Engineer: Which surface of the minor tail protein does this nanobody cover?

Target: MMTLSEVLEHVGGKVVYRAPHVADDQPGEEGVITGASSIYAFVRFGADVGSMATPAENLTLVAPPVEEPEPES

Starting nanobody: QVQLQESGGGLEQPGGSLRLSCATSGVTVSRYAVGWYRQAPGKQRELVATFFHLNHTRYADFVEGRFTISRDNAKNTVYLQMNGLRPEDTAVYYCHALRLDGETGTELDYWGQGTQVTVSS

The two are predicted to dock like this:
Amino acid sequence: MMTLSEVLEHVGGKVVYRAPHVADDQPGEEGVITGASSIYAFVRFGADVGSMATPAENLTLVAPPVEEPEPES
Amino acid sequence: QVQLQESGGGLEQPGGSLRLSCATSGVTVSRYAVGWYRQAPGKQRELVATFFHLNHTRYADFVEGRFTISRDNAKNTVYLQMNGLRPEDTAVYYCHALRLDGETGTELDYWGQGTQVTVSS
Repeated sequence: MMTLSEVLEHVGGKVVYRAPHVADDQPGEEGVITGASSIYAFVRFGADVGSMATPAENLTLVAPPVEEPEPES
Repeated sequence: QVQLQESGGGLEQPGGSLRLSCATSGVTVSRYAVGWYRQAPGKQRELVATFFHLNHTRYADFVEGRFTISRDNAKNTVYLQMNGLRPEDTAVYYCHALRLDGETGTELDYWGQGTQVTVSS
């Protein structure tokens, strides 16, 4: 369970998203934090090029951000 | 071109039901958090319900189990089923879609033009 402040401090970090209706013993969905709005985290899941608005409280940090490679400008 | 078009509003009696639709084009609705907001005259716009990734739904406390948000990916449409309507539910209801664009890194946030819901007192 993360706060928006924690999300913003960990942009690039790996998280697991769990919807509340999913049983606790089921795997969540892994994604990468890409930012936050005023009320939601943005998380990139799978091969999507964009990010989904996701409640921060449903995220668990799995790995901290690594130093990101330079994107092609 | 991105468009969100609400429909299904109207006049209803207390205790009645309405189903609002938010038809979307120019986007894949399953890639967005899609929410319903409402605004009554003289009040601030307030969140009613949101449909998130993995079929995660959230509702404002005032909904009290009366409304259900749903999504039909094949029709690219989000719905709000409103039951047990009360006069205080009278408002313009807006559809809102939110995502972070991977190409520009900017928030993509789109609003419909609204549909009026009126519940007689």

Analyst: It covers a patch of strands and adjoining loops. With each chain numbered sequentially, not by an antibody scheme, the target offers aromatic Y17, Y40, F42 and F45, nonpolar M52, A53 and P55, and acidic E29, D48 and E57. All three of the binder's CDR loops reach this patch. Every structure and binding effect discussed here is computed, not measured.

Engineer: What happens with L98->R and G102->E in CDR3?

Analyst: Predicted binding is reduced relative to the start. Binder L98 lies against target Y40, F42 and A53, while G102 only grazes target V49 and G50. The mutant has no reliable pose. A charge may suit that hydrophobic patch poorly, but either substitution could be responsible.

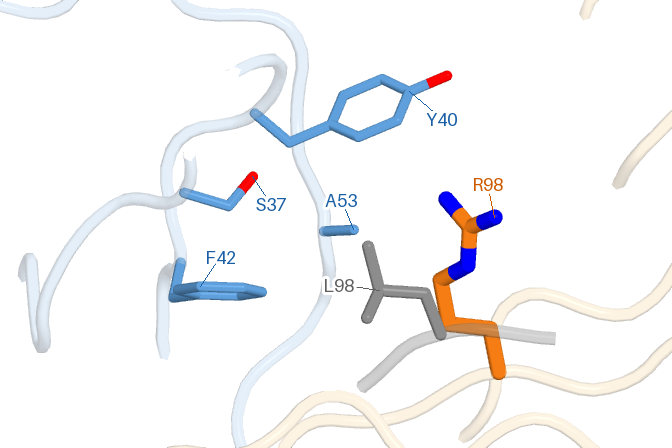
L98->R beside target S37, Y40, F42 and A53, with the old side chain gray, the new one orange and target residues blue. In every panel, a dashed line is a polar contact in that particular model; the discussion ignores those that don't recur across predictions.

Engineer: And A33->E in CDR1 with N55->G in CDR2?

Analyst: The modelled interface deteriorates. Binder A33 rests on target A53, and N55 brushes target H21. The new contacts are uncertain. Glutamate may be too large and polar for alanine's place, or glycine may loosen CDR2.

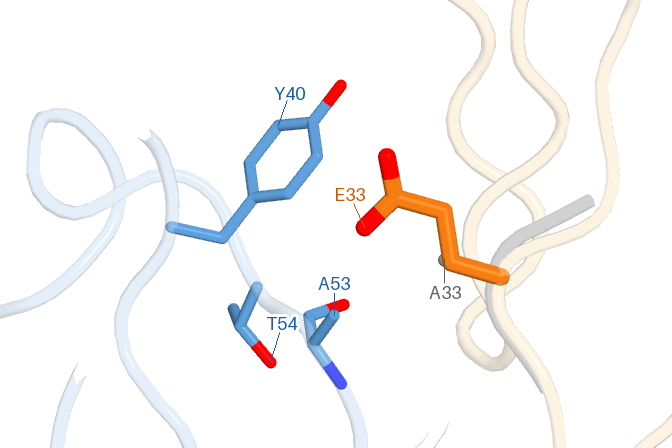
A33->E, laid onto the earlier design's pose, near target Y40, A53 and T54.

Engineer: What if A33->P accompanies N55->G instead?

Analyst: That pair is also predicted to be damaging, and its placement is unclear. Proline could distort the binder's backbone beside target A53, although the shared glycine might account for both results.

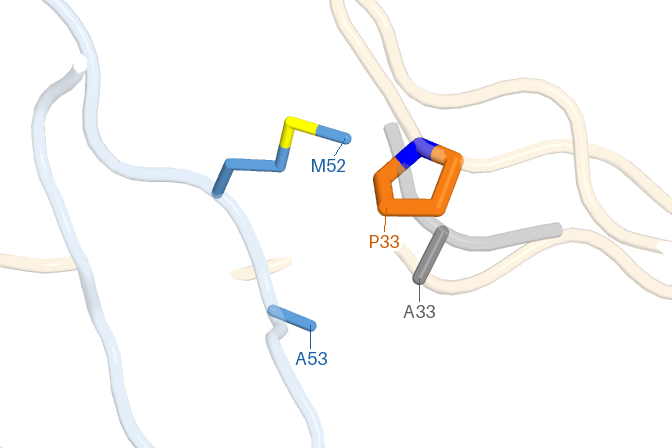
A33->P near target M52 and A53.

Engineer: How does R99->D in CDR3 fare?

Analyst: It reduces predicted binding. Binder R99 forms a salt bridge with target D48 and leans on target G50. No dependable pose emerges, but aspartate presumably replaces that attraction with repulsion between acids.

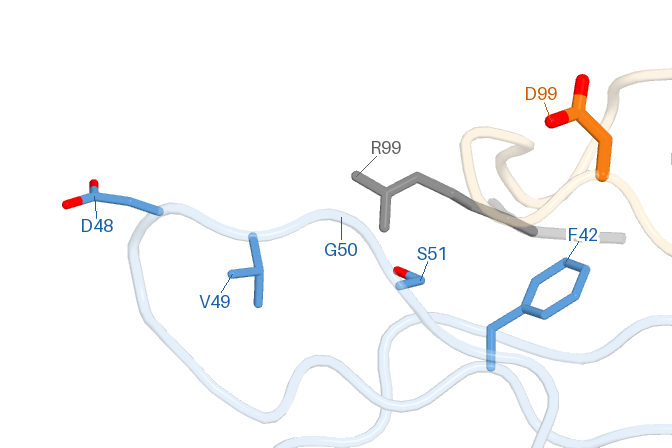
R99->D with target F42, D48 and G50.

Engineer: What about N55->D together with R99->H?

Analyst: The modelled interface deteriorates here too, leaving the new contacts unresolved. Histidine is shorter than arginine and mostly neutral, so it probably cannot maintain the salt bridge to target D48. The added acid near target H21 may also contribute.

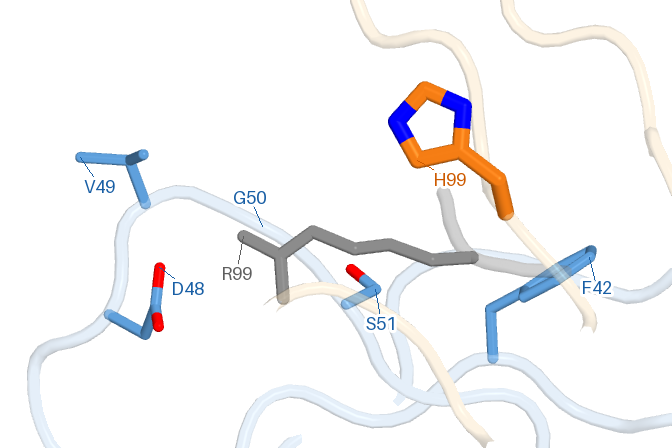
R99->H with target F42, D48 and G50.

Engineer: What does L54->M do in CDR2?

Analyst: Predicted binding is essentially unchanged, so leucine stays. Methionine likewise sits against target Y17 and keeps the backbone hydrogen bond to target H21, as suits a similar hydrophobic residue. Elsewhere, binder A33 loses its contact with target A53, and binder T50 its hydrogen bond to target Y40, at no evident net cost.

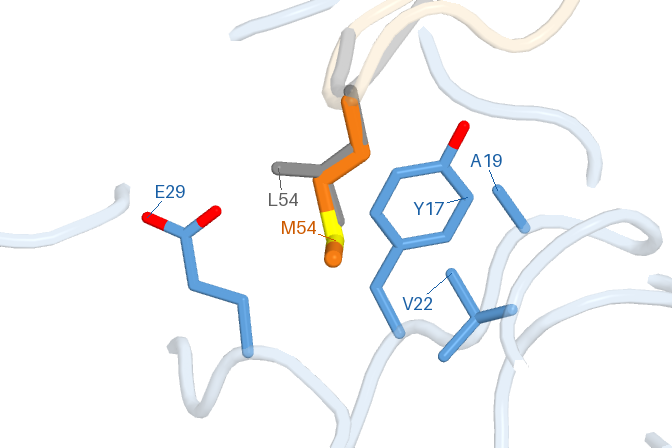
L54->M among target Y17, A19, V22 and E29.

Engineer: And E107->L in CDR3?

Analyst: It is predicted to be tolerated, without a gain, and is not carried forward. Binder E107 lies against target S37 and F42, whereas leucine keeps only F42, and the binder's A33 contact also disappears. The negative charge seems dispensable here.

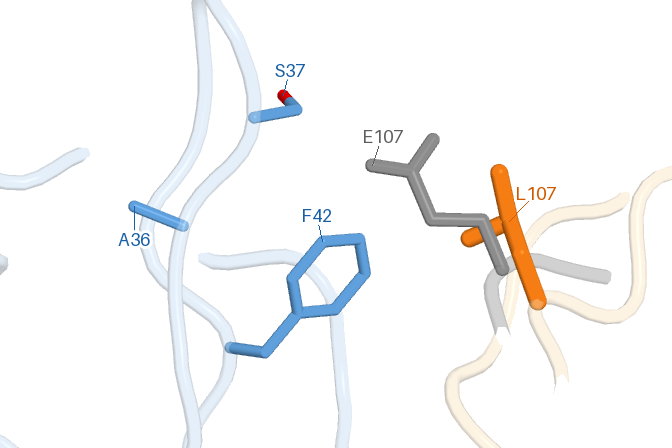
E107->L beside target A36, S37 and F42.

Engineer: What comes of T50->D in CDR2?

Analyst: Predicted binding is reduced. Binder T50 hydrogen-bonds to target Y40, and the mutant cannot be placed with confidence. Aspartate can accept hydrogen bonds too, but stripping water from its charge beside an aromatic ring may cost too much.

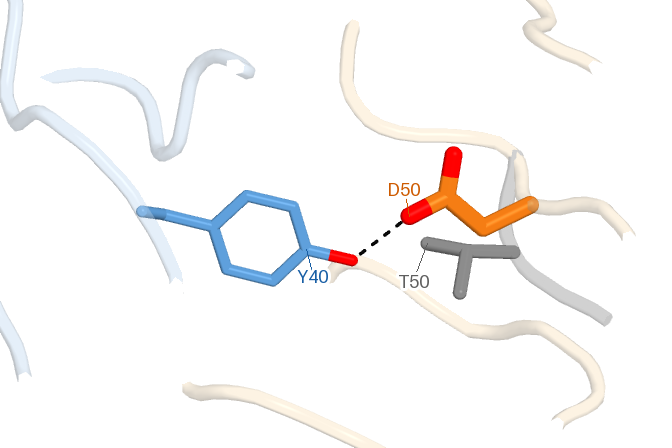
T50->D next to target Y40.

Engineer: How about L98->F?

Analyst: The modelled interface holds about level, and the substitution is not kept. Phenylalanine retains the contacts with target Y40, F42 and A53 and adds S37. However, binder A33 loses its packing, and the hydrogen bonds from binder T50 and L54 to target Y40 and H21 disappear. The larger ring apparently fits, with its benefit perhaps offset by those losses.

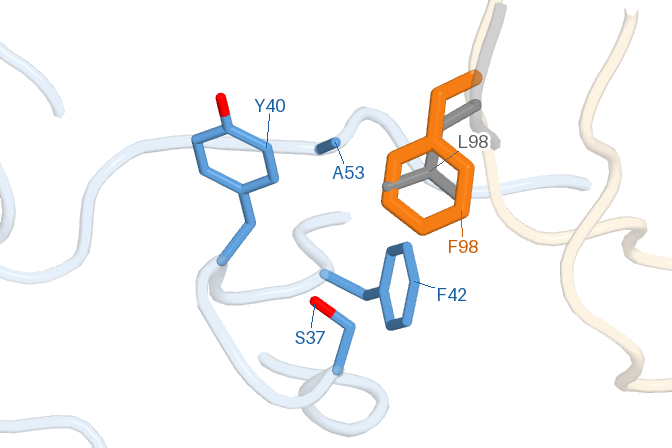
L98->F among target S37, Y40, F42 and A53.

Engineer: What follows from S30->H in CDR1 plus F52->V in CDR2?

Analyst: Together they are predicted to be damaging. Binder S30 hardly reaches target M52, but binder F52 nestles against target Y40 and P55. Valine may be too small to fill that space, though without a trustworthy pose or separate mutants this remains an inference.

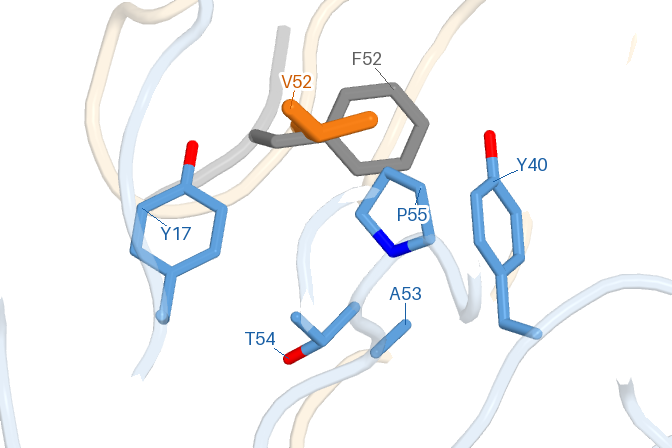
F52->V with target Y17, Y40, A53 and P55.

Engineer: And T50->H with D101->R in CDR3?

Analyst: Predicted binding is reduced, so the start remains the best design so far. Binder T50 hydrogen-bonds to target Y40, while D101 only skims target G50, and where their replacements sit is uncertain. Histidine might crowd the tyrosine, or arginine might disturb CDR3.

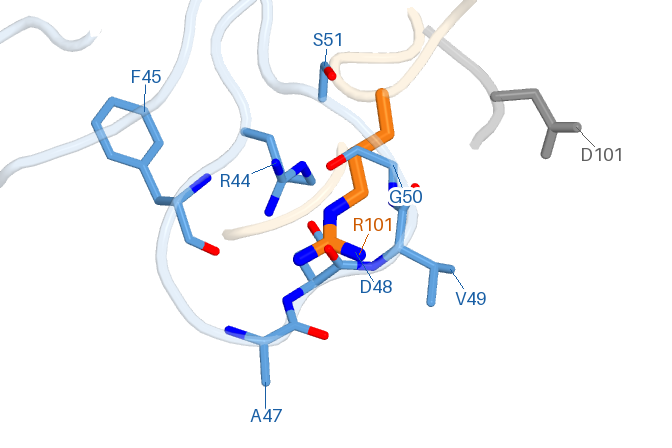
D101->R, laid onto the earlier design's pose, near target R44, D48, V49 and G50.

Engineer: What about T50->I with L54->N?

Analyst: The modelled interface improves, making this the best design so far. Binder I50 trades the hydrogen bond to target Y40 for packing against it. Binder N54 keeps the backbone hydrogen bond to target H21 but gives up leucine's contact with target Y17, and the binder's A33 contact goes too. A nonpolar neighbor may suit Y40 better, although neither substitution is isolated.

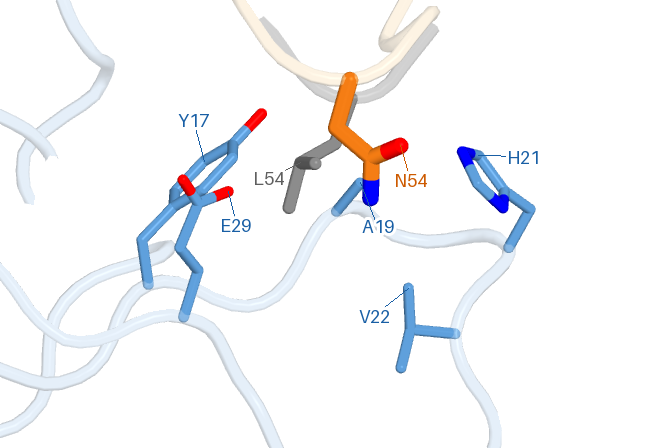
L54->N among target Y17, A19, H21 and V22.

Engineer: From that design, what do N54->G and N55->G do?

Analyst: The modelled interface deteriorates sharply. Beforehand, binder N54 makes the backbone hydrogen bond to target H21, which N55 lightly touches. Afterwards there is no convincing pose. Adjacent glycines may make the loop too flexible to hold its backbone in place.

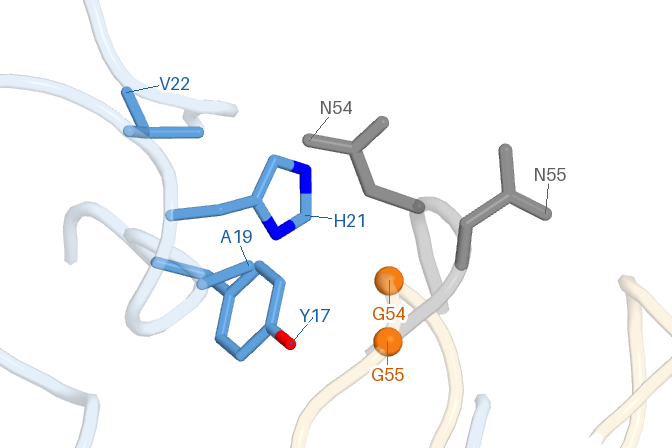
N54->G and N55->G near target Y17, A19, H21 and V22.

Engineer: And N55->A alone?

Analyst: It is predicted to be advantageous and joins I50 and N54 in the best design so far. Alanine, like asparagine, merely grazes target H21, so the contacts do not explain the gain. An effect on loop shape is possible, since alanine is small yet restricts the backbone more than glycine does.

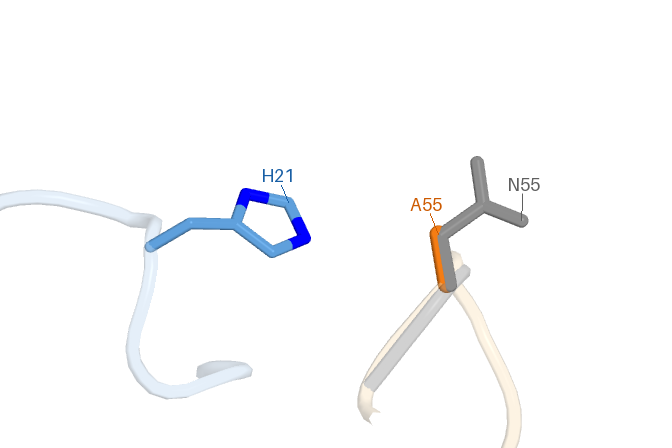
N55->A beside target H21.

Engineer: How do H53->R in CDR2 and D109->N in CDR3 fare?

Analyst: Predicted binding is greatly improved, and both are carried forward. Like histidine, binder R53 lies against target Y17, E29, F45 and M52 and makes a backbone hydrogen bond to Y17. The hydrogen bond to E29, however, becomes a salt bridge. Binder position 109 has no persistent target contact before or after, so the new charge pair is the likelier cause, though its effect is not isolated.

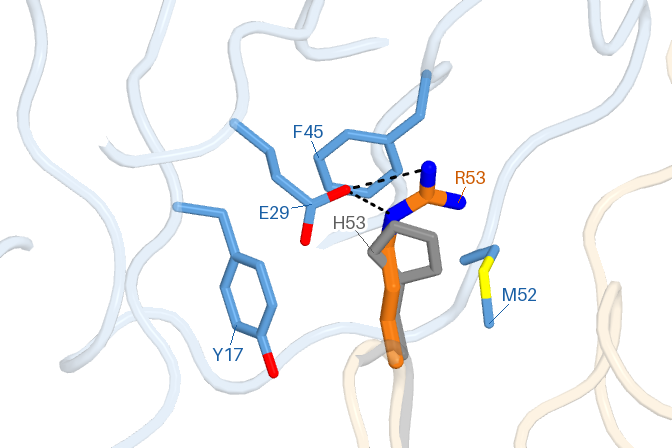
H53->R among target Y17, E29, F45 and M52.

Engineer: What does R99->G do on that background?

Analyst: It is predicted to be severely damaging, so arginine stays. The salt bridge to target D48 and the contact with target G50 vanish, leaving only a faint touch on target F42. Binder R31 also stops packing against D48, which suggests that R99 helps seat the binder on this target loop.

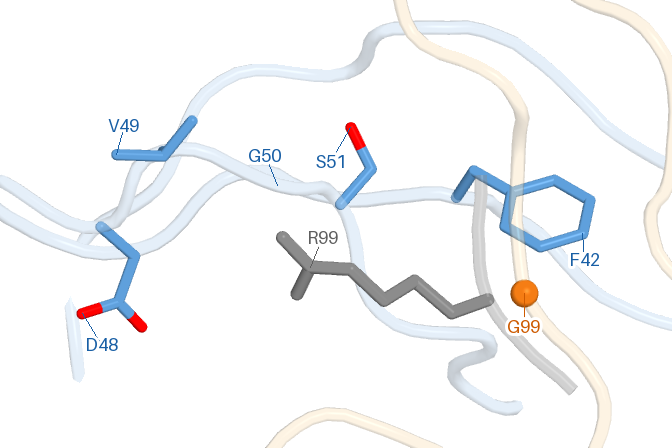
R99->G with target F42, D48 and G50.

Engineer: Which design is best overall?

Analyst: The one carrying T50->I, H53->R, L54->N, N55->A and D109->N. Its predicted binding is greatly improved over the start, and its interface is modelled with confidence.

Final nanobody: QVQLQESGGGLEQPGGSLRLSCATSGVTVSRYAVGWYRQAPGKQRELVAIFFRNAHTRYADFVEGRFTISRDNAKNTVYLQMNGLRPEDTAVYYCHALRLDGETGTELNYWGQGTQVTVSS

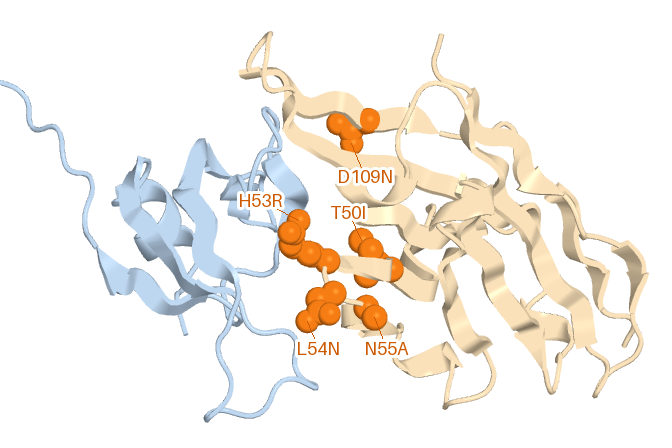
The whole final complex, with the target pale blue, the binder pale orange and side chains that differ from the start as orange spheres.

Engineer: So what does this target want from a binder?

Analyst: The predictions favor arginines facing its acids: binder R53 at target E29, R31 and R99 at target D48, and R58 at target E57. The evidence is most direct for R99, while R31 and R58 are supported only by their contacts.

They also favor hydrophobic side chains over target Y40, F42, A53 and P55, supplied by binder I50, F52, L98 and L100. Hydrogen bonds complete the interface, from binder H56 to target Y17, and through backbone atoms from binder positions 53, 54 and 100 to target Y17, H21 and S51. Alanine is preferred at binder position 55, and there is some latitude at 54, 98 and 107.

In the binder, the predictions argue against replacing R99 or putting aspartate at 50. Less certainly, because these come from paired substitutions, they disfavor arginine at 98, a smaller side chain at 52, glutamate or proline at 33, and glycines at 54 and 55.